Design review of a nanobody against a Rhizoctonia solani L-PSP protein

The target was an L-PSP endoribonuclease family protein from Rhizoctonia solani, possibly a single domain of it. The site consisted mostly of a polar loop leading into a helix, with a second loop alongside. The binder was a nanobody (VHH) of 113 residues. All structures and outcomes here were computed, and none has been tested by experiment.

Target sequence: MRISRARLGTLCVPFRCATLLAHSTLMNWWAFQFPCRCFVMNENRIHLKRANLKRPNIFKPPRCLDNIYIHAMSSLQYSADKGQDEVRRQEFHYSQAVIIGDIVKCSGQGGWDQNNNIDPTNDKRQIDLAFDNVDRVLRNVGLRGWEDVYLVRSYHLDLPGTVEYVSEKFKQRIPGHCPLWTCVGVTVLGDPAMRVEIEVEAYRGKQ

Starting nanobody: QVQLQESGGGLVQAGGSLRLSCAASGNIDIDEATGWYRQAPGKEREFVAAIRGYSETFYADSVKGRFTISRDNAKNTVYLQMNSLKPEDTAVYYCASGQQRYWGQGTQVTVSS

Predicted starting complex, target first:
């Protein structure tokens, strides 16, 4: 049984999915639970074209009455994760990417090769593969790859020994801009063989 | 400076077993994983198995359940027990340590049908 199987990656999936939902809630970005109706609907308000609603004492147009502005909830599109990544959706019930307007958010990518094996003895190779895996996930949803990435979070078992190598990879893969970057040291990742994990957000709008 | 020496390769019939040894001369940081790799003719080198510390082990899916990696610290040696060998296991097997700074010379494993 592969140590690198997507089953072992499940330790990250539930945590990341829960963190993403909680993060969205705590970051005052809410289109999912309750305010998505109000905040997005303020942009898509149904005006009082039903002006037959007579409110004599309130002739001033409502500024954003909850009962008048109805906005249809949009469905999120998740990546179709075929081929190498299919096992993660099938065995661990998560997706590699989701499209939210002009933003693509990706699950963290580890250093798994095309057979989903992870070599625990070579941190630089895991980093190289993680960068390639980010490209693959982004291209699968129609983006160019790293040149569309604007935000990076990297997680390292050996942060001091690997952070400079990641920075050099940014220079190689993103020569046209400098993404936002947070890097942290961690004690464990979702698969015991993992030494690095790279999470990105990318922009799909007209460049 | 660390030198790695593989031994134990050879010719074996399918279904058979071999035990490879990787003996190290010099100081090995056991907190860095020591691993086995293999390269078949015309193919890229691929990860097979690794051990970190005394007993934390890792396996490629293609060998899991058939191969067992272990360490004898007194002998400064890492072993790869290969059972239920298949023709697809035919390759040169290399050991590596120190974030792959150190490699052995390789040992040939040939599995005949």
């Amino acid at each position: 049984m592969r140590i690198s199987r997507a089953r072992l990656g499940t330790l990250c999936v539930p945590f990341r999915c829960a963190t993403l939902l909680a993060h969205s809630t705590l970051m005052n970005w809410w289109a999912f639970q309750f305010p998505c109706r109000c905040f997005v609907m303020n942009e898509n308000r149904i005006h009082l074209k039903r002006a037959n609603l007579k409110r004599p004492n309130i002739f001033k147009p409502p500024r954003c009455l909850d009962n008048i502005y109805i906005h249809a909830m949009s469905s999120l599109q998740y990546s179709a994760d075929k081929g190498q990544d299919e096992v993660r959706r099938q065995e661990f019930h998560y997706s590699q990417a989701v499209i939210i307007g002009d933003i693509v958010k990706c699950s963290g990518q580890g250093g798994w090769d095309q057979n989903n094996n992870i070599d625990p003895t070579n941190d630089k190779r895991q980093i190289d593969l993680a960068f390639d895996n980010v490209d693959r996930v982004l291209r699968n949803v129609g983006l160019r790859g790293w040149e569309d990435v604007y935000l990076v979070r990297s997680y390292h078992l050996d942060l001091p020994g690997t952070v400079e190598y990641v920075s050099e990879k940014f220079k190689q893969r993103i020569p046209g801009h400098c993404p936002l970057w947070t890097c942290v040291g961690v004690t464990v990742l979702g698969d015991p063989a993992m030494r690095v994990e790279i999470e990105v957000e990318a922009y799909r709008g007209k460049q | 400076q660390v030198q790695l020496q593989e031994s134990g390769g050879g010719l074996v019939q399918a279904g058979g077993s071999l035990r490879l040894s990787c003996a190290a001369s010099g100081n090995i940081d056991i907190d860095e994983a020591t691993g086995w790799y293999r390269q078949a003719p015309g193919k890229e080198r691929e990860f097979v198995a690794a051990i970190r510390g005394y007993s934390e082990t890792f396996y490629a899916d293609s060998v899991k359940g058939r191969f067992t990696i272990s360490r004898d610290n007194a002998k400064n040696t890492v072993y790869l027990q290969m059972n239920s060998l298949k023709p697809e296991d035919t390759a040169v097997y290399y050991c590596a340590s120190g974030q792959q700074r150190y490699w052995g010379q390789g040992t040939q494993v040939t599995v005949s049908s």

Residues are numbered sequentially along each chain, not by an antibody scheme. On the target, the main loop included Asn115, Asn117, Asp119, Pro120, Thr121 and Asn122, the helix carried Asp123 and Arg125, and the second loop supplied Pro192, Ala193 and Arg195. The starting nanobody met this surface with all its CDRs and with framework residues Tyr37, Phe47 and Asp61. Each variant was made from, and compared with, the best design so far, called the reference.

Variant 1. Arg52 to Lys, in CDR2, was predicted to bring a large loss in binding. The arginine had hydrogen-bonded to the backbone of target Pro192, despite lying near the like charge of target Arg195. With lysine, the nanobody could not be placed reliably on the target. Lysine keeps the charge but lacks the flat guanidinium group, so the shape or hydrogen bonding of arginine probably mattered. The starting design remained the reference.

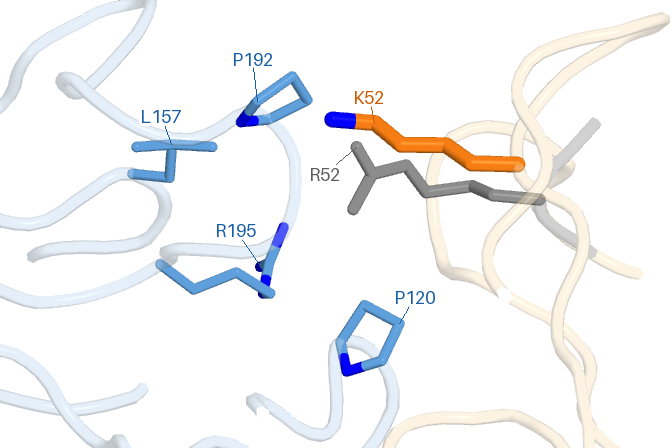
Arg52 to Lys near target Pro120, Pro192 and Arg195, with the old side chain gray, the new one orange and target residues blue. Throughout, dashed lines are the polar contacts of just the one model drawn; the description keeps to bonds found in a majority of the models.

Variant 2. After Ala33 to Pro, in CDR1, predicted binding was worse than that of the reference. The alanine had rested against target Thr121, whereas the proline variant had no dependable binding mode. Proline adds bulk and restricts the backbone, either of which may have disturbed this close approach. It was not kept.

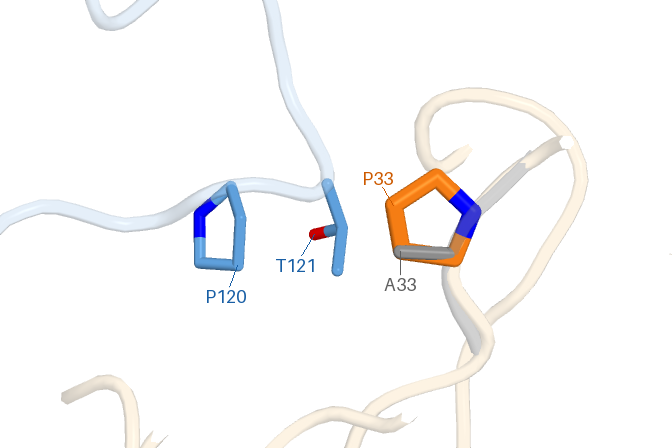
Ala33 to Pro, laid onto the earlier design's pose, beside target Pro120 and Thr121.

Variant 3. The model suggested that Gly35 to Thr, also in CDR1, left affinity lower than before. The glycine had only grazed target Thr121, and with threonine the placement of the binder became uncertain. A side chain that branches right next to the backbone may have been too wide here. Glycine stayed.

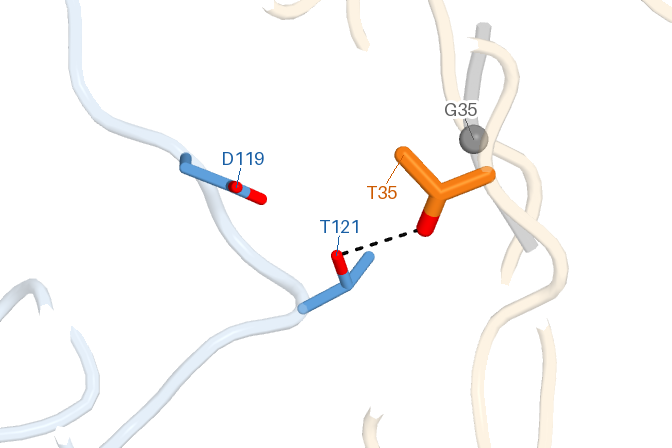
Gly35 to Thr beside target Asp119 and Thr121.

Variant 4. With Thr34 to Arg in CDR1 and Phe58 to Val in CDR2, the interface was predicted to bind far worse. Thr34 had made only slight contact with target Thr121, while Phe58 had lain across target Pro120, Pro192 and Ala193, bridging both loops. No reliable complex emerged. Aromatic rings sit well against prolines, and valine would cover much less of that patch, but the paired substitutions could not be judged separately. Both were dropped.

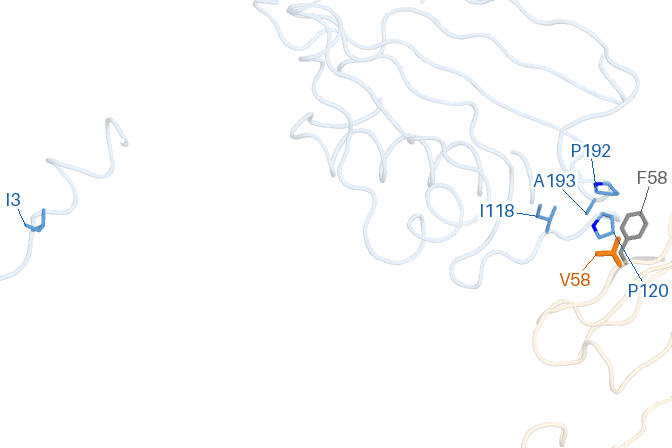
Phe58 to Val among target Ile118, Pro120, Pro192 and Ala193.

Variant 5. Tyr59 to Phe, in CDR2, was worth a look because it hardly moved predicted binding. Neither ring made a consistent contact with the target, which suggested that the hydroxyl contributed little. The reference kept its tyrosine.

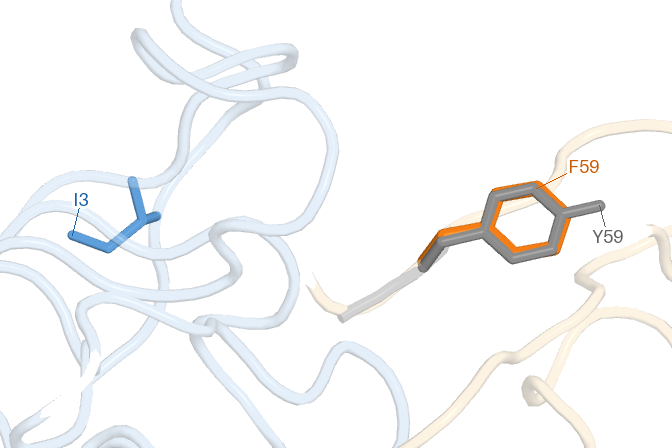
Tyr59 to Phe near target Ile3.

Variant 6. For Gln99 to Glu, in CDR3, the computed verdict was a large loss. The glutamine had leaned against target Asp123 and hydrogen-bonded to its backbone, while the glutamate variant found no convincing position. Glutamate has almost the same shape, but it cannot donate a side-chain hydrogen bond and would bring a negative charge close to an aspartate. Either could account for the result, and Gln99 was retained.

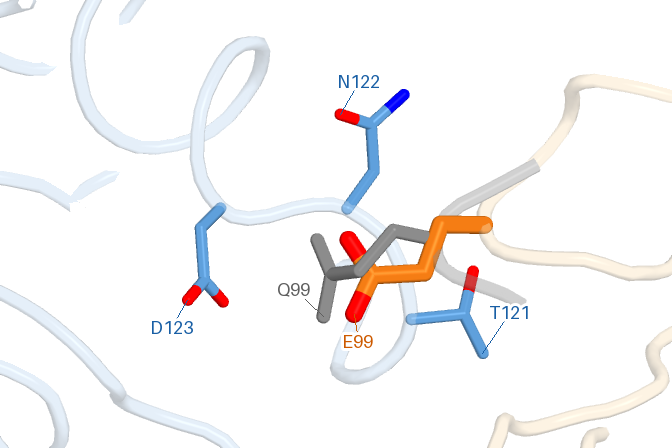
Gln99 to Glu beside target Thr121, Asn122 and Asp123.

Variant 7. After Phe58 to Ile and Gln99 to Leu together, modelled binding was far worse than that of the reference. The substitutions removed the ring over target Pro120, Pro192 and Ala193 and the amide beside target Asp123, and the arrangement of the complex became doubtful. Leucine, like glutamate, lacks a side-chain donor, which fitted a need for the amide at position 99, although the isoleucine could equally have been responsible. Neither was carried forward.

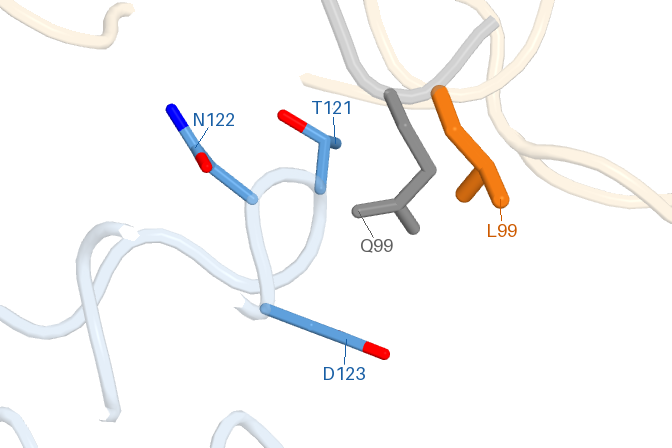
Gln99 to Leu beside target Thr121, Asn122 and Asp123.

Variant 8. The model indicated that Thr34 to Gln left affinity higher than before. Old and new residues alike only brushed target Thr121, so their own contacts did not explain the gain. The neighbouring binder residue Ala33, however, now also lay against target Pro120, suggesting a small shift in how CDR1 sat. This variant became the reference.

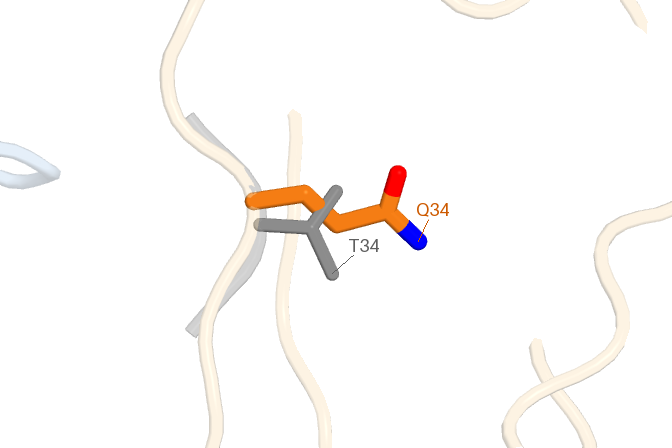
Thr34 to Gln, with no target residue close enough to be drawn.

Variant 9. With Gln100 to Gly, in CDR3, the interface was expected to bind better. The glutamine had hydrogen-bonded to target Asp119, Thr121 and Asn122 and pressed against Asn122, whereas glycine kept only faint contact with Thr121 and Asn122. The contacts did not account for the improvement. Possibly the side chain had crowded the site, or glycine let the short CDR3 adopt an easier conformation. Gly100 joined Gln34 in the reference.

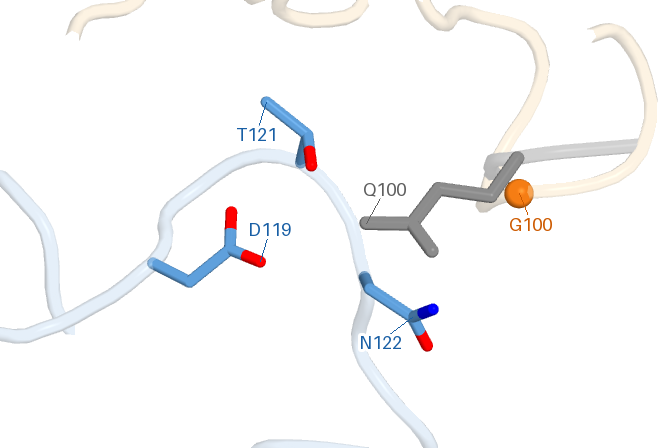
Gln100 to Gly beside target Asp119, Thr121 and Asn122.

Variant 10. Ala50 to Trp with Tyr59 to Thr, both in CDR2, deserved attention because the pair severely impaired predicted binding. Ala50 had sat against target Pro120, and Tyr59 by now lightly touched target Asn117. The variant could not be positioned with any certainty. A tryptophan in a space that suited a methyl group was a plausible source of clashes, though losing the ring at position 59 may also have counted. The reference was unchanged.

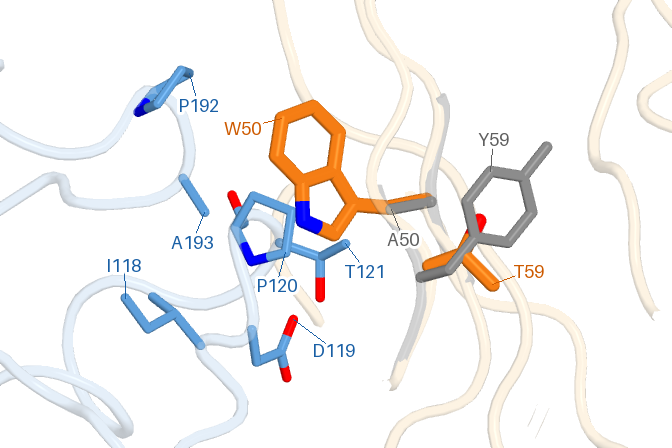
Ala50 to Trp and Tyr59 to Thr, laid onto the earlier design's pose, near target Ile118, Asp119, Pro120 and Pro192.

Variant 11. Ala33 to Tyr was computed to be a large loss. In the reference, the alanine fitted against both target Pro120 and Thr121, and with tyrosine no trustworthy complex formed. As with proline, there was probably too little room for the added bulk. The substitution was discarded.

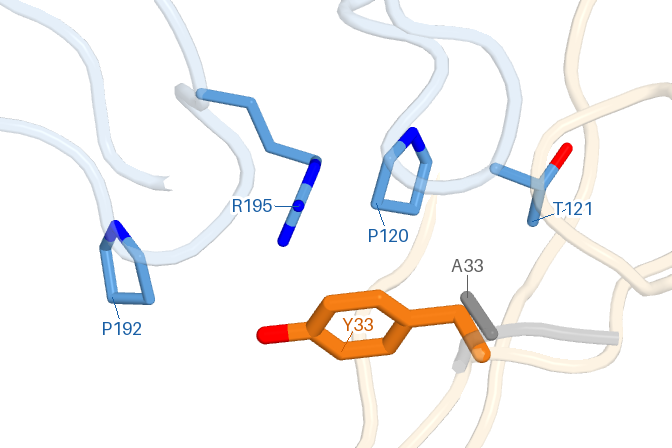
Ala33 to Tyr near target Pro120, Thr121, Pro192 and Arg195.

Variant 12. After Ala33 to Thr, predicted binding was far weaker than that of the reference. The alanine's fit against target Pro120 and Thr121 again gave way to an unresolved binding mode. Threonine is only modestly larger, so this result, alongside those for proline and tyrosine, pointed to a tight size limit. Alanine remained.

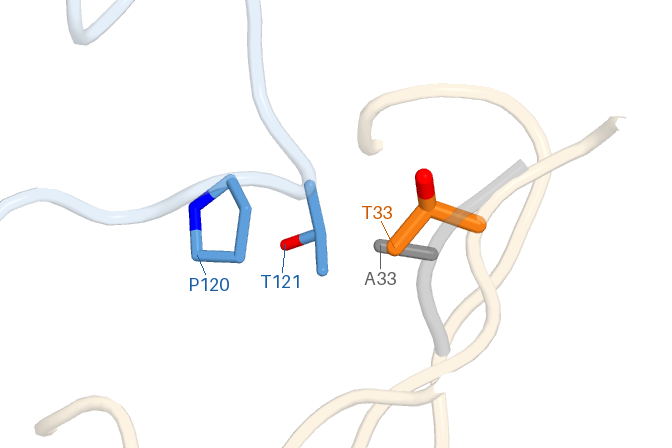
Ala33 to Thr beside target Pro120 and Thr121.

Variant 13. According to the model, Gly35 to Ser left affinity higher than before. Serine kept the light contact with target Thr121 and extended it to Asp119. Elsewhere, binder framework residue Glu46 gained a hydrogen bond to target Asn115. In exchange, Ala33 lost its close contact with target Pro120, Tyr37 its hydrogen bond to target Thr121, and Gln99 its hydrogen bond to target Asp123. The whole interface seemed to have adjusted, and no single contact explained the gain. Unbranched serine may have fitted where threonine had not, although they were tried on different references. Ser35 was adopted.

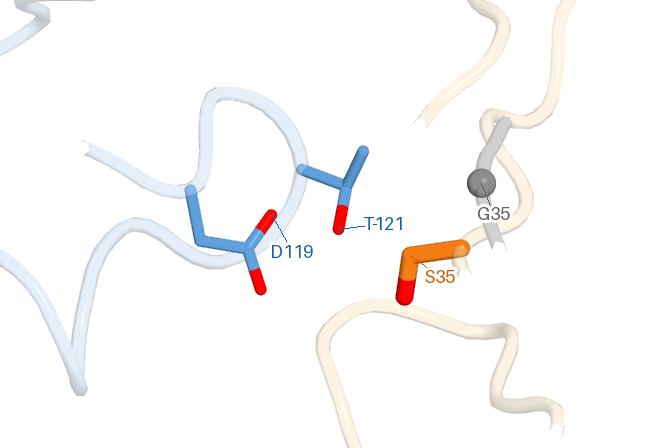
Gly35 to Ser beside target Asp119 and Thr121.

Variant 14. For the variant combining Tyr59 to Trp with Gly100 to Glu, the modelled interface bound far worse. Tyr59 had only skimmed target Asn117, and Gly100 target Asn122, yet the binder no longer had a well-defined position. Glutamate restored bulk where removing it had helped, and added negative charge near the target's aspartates. The larger ring at position 59 could also have interfered, so the cause stayed open. Neither substitution was kept.

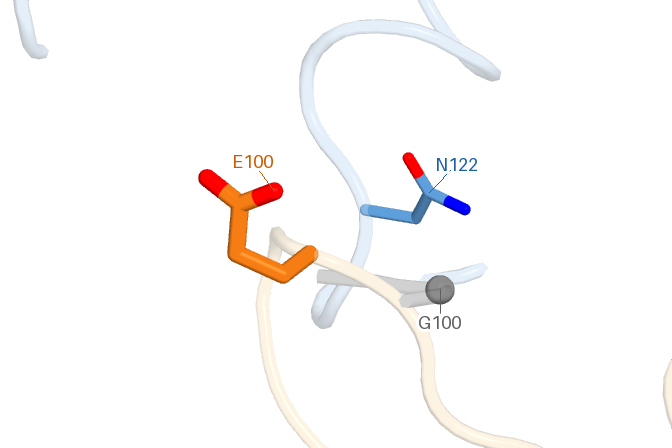
Gly100 to Glu, laid onto the earlier design's pose, beside target Asn122.

Variant 15. Arg52 to Tyr merited a look because it sharply reduced predicted binding. In this reference, the arginine's only notable interaction was its apparently unfavorable proximity to target Arg195. Tyrosine removed that like charge, but no credible complex resulted. The reference contacts did not explain this, though with lysine also faring badly, something specific to arginine seemed to be needed. Arg52 stayed.

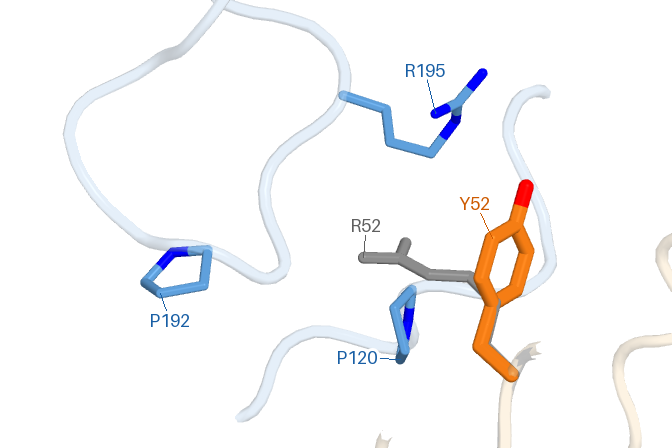
Arg52 to Tyr, laid onto the earlier design's pose, near target Pro120, Pro192 and Arg195.

Variant 16. For Ala33 to Gly with Gln34 to Arg, the predicted verdict was a gain. Glycine reduced the close contact with target Thr121 to a slight one, and arginine touched Thr121 as lightly as glutamine had. Meanwhile, binder Arg52 settled against target Pro120 and Thr121, and binder Gln99 formed a backbone-to-backbone hydrogen bond with Thr121. Removing the methyl group may have let the target loop sit closer, consistent with the losses from larger residues at position 33, but neither substitution was tested alone. Arg34 was evidently tolerated here, which shifted suspicion in variant 4 toward Val58. Both substitutions were kept.

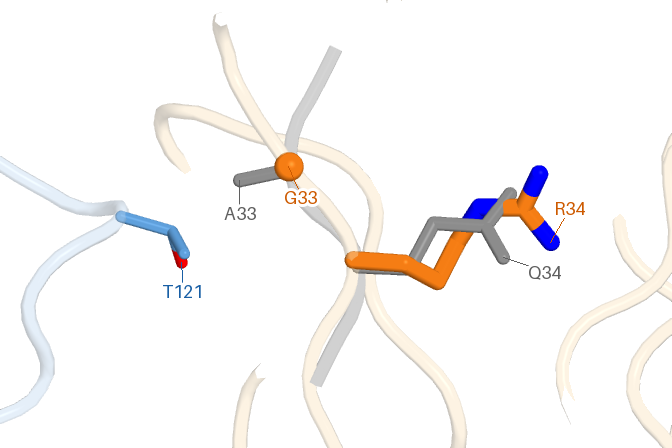
Ala33 to Gly and Gln34 to Arg beside target Thr121.

Variant 16 was the best design overall. It differed from the start by Ala33 to Gly, Thr34 to Arg, Gly35 to Ser and Gln100 to Gly, and it was predicted to bind far better, with a confidently modelled interface.

Final nanobody: QVQLQESGGGLVQAGGSLRLSCAASGNIDIDEGRSWYRQAPGKEREFVAAIRGYSETFYADSVKGRFTISRDNAKNTVYLQMNSLKPEDTAVYYCASGQGRYWGQGTQVTVSS

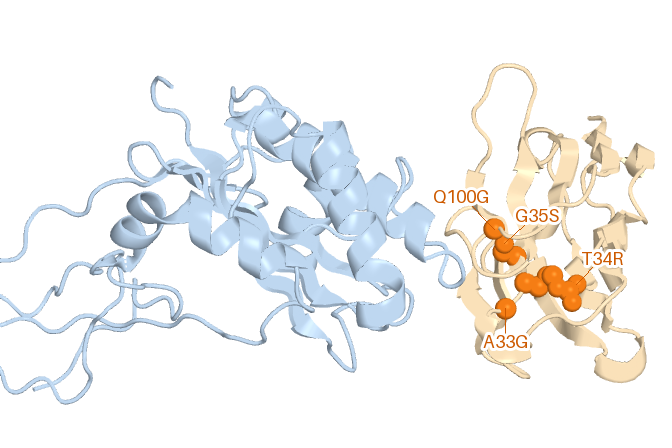
The whole final complex, with the target pale blue, the binder pale orange and the side chains that differ from the start as orange spheres.

The predictions favored a binder that enclosed target Pro120 and left room for Thr121. In the final model, binder Phe47, Ala50, Arg52 and Phe58 surrounded that proline, with Phe58 also covering target Pro192 and Ala193. Arg52 hydrogen-bonded to the Pro120 backbone and was preferred to lysine or tyrosine despite the nearby target Arg195. Gln99 held the backbone of target Thr121 and Asp123. The binder framework added hydrogen bonds from Tyr37 to target Asp119 and Arg125, from Glu46 to target Asn115, and from the Asp61 backbone to target Asn117, although these positions were never varied.

Around that core, the predictions favored small residues: glycine or alanine at binder position 33, serine at 35 and glycine at 100. Position 34 accepted long polar side chains. They argued against anything larger than alanine at 33, threonine at 35, replacing Arg52, and glutamate at 99 beside target Asp123. Keeping an aromatic ring at 58 and a small residue at 50 also looked prudent, though that evidence came only from paired substitutions.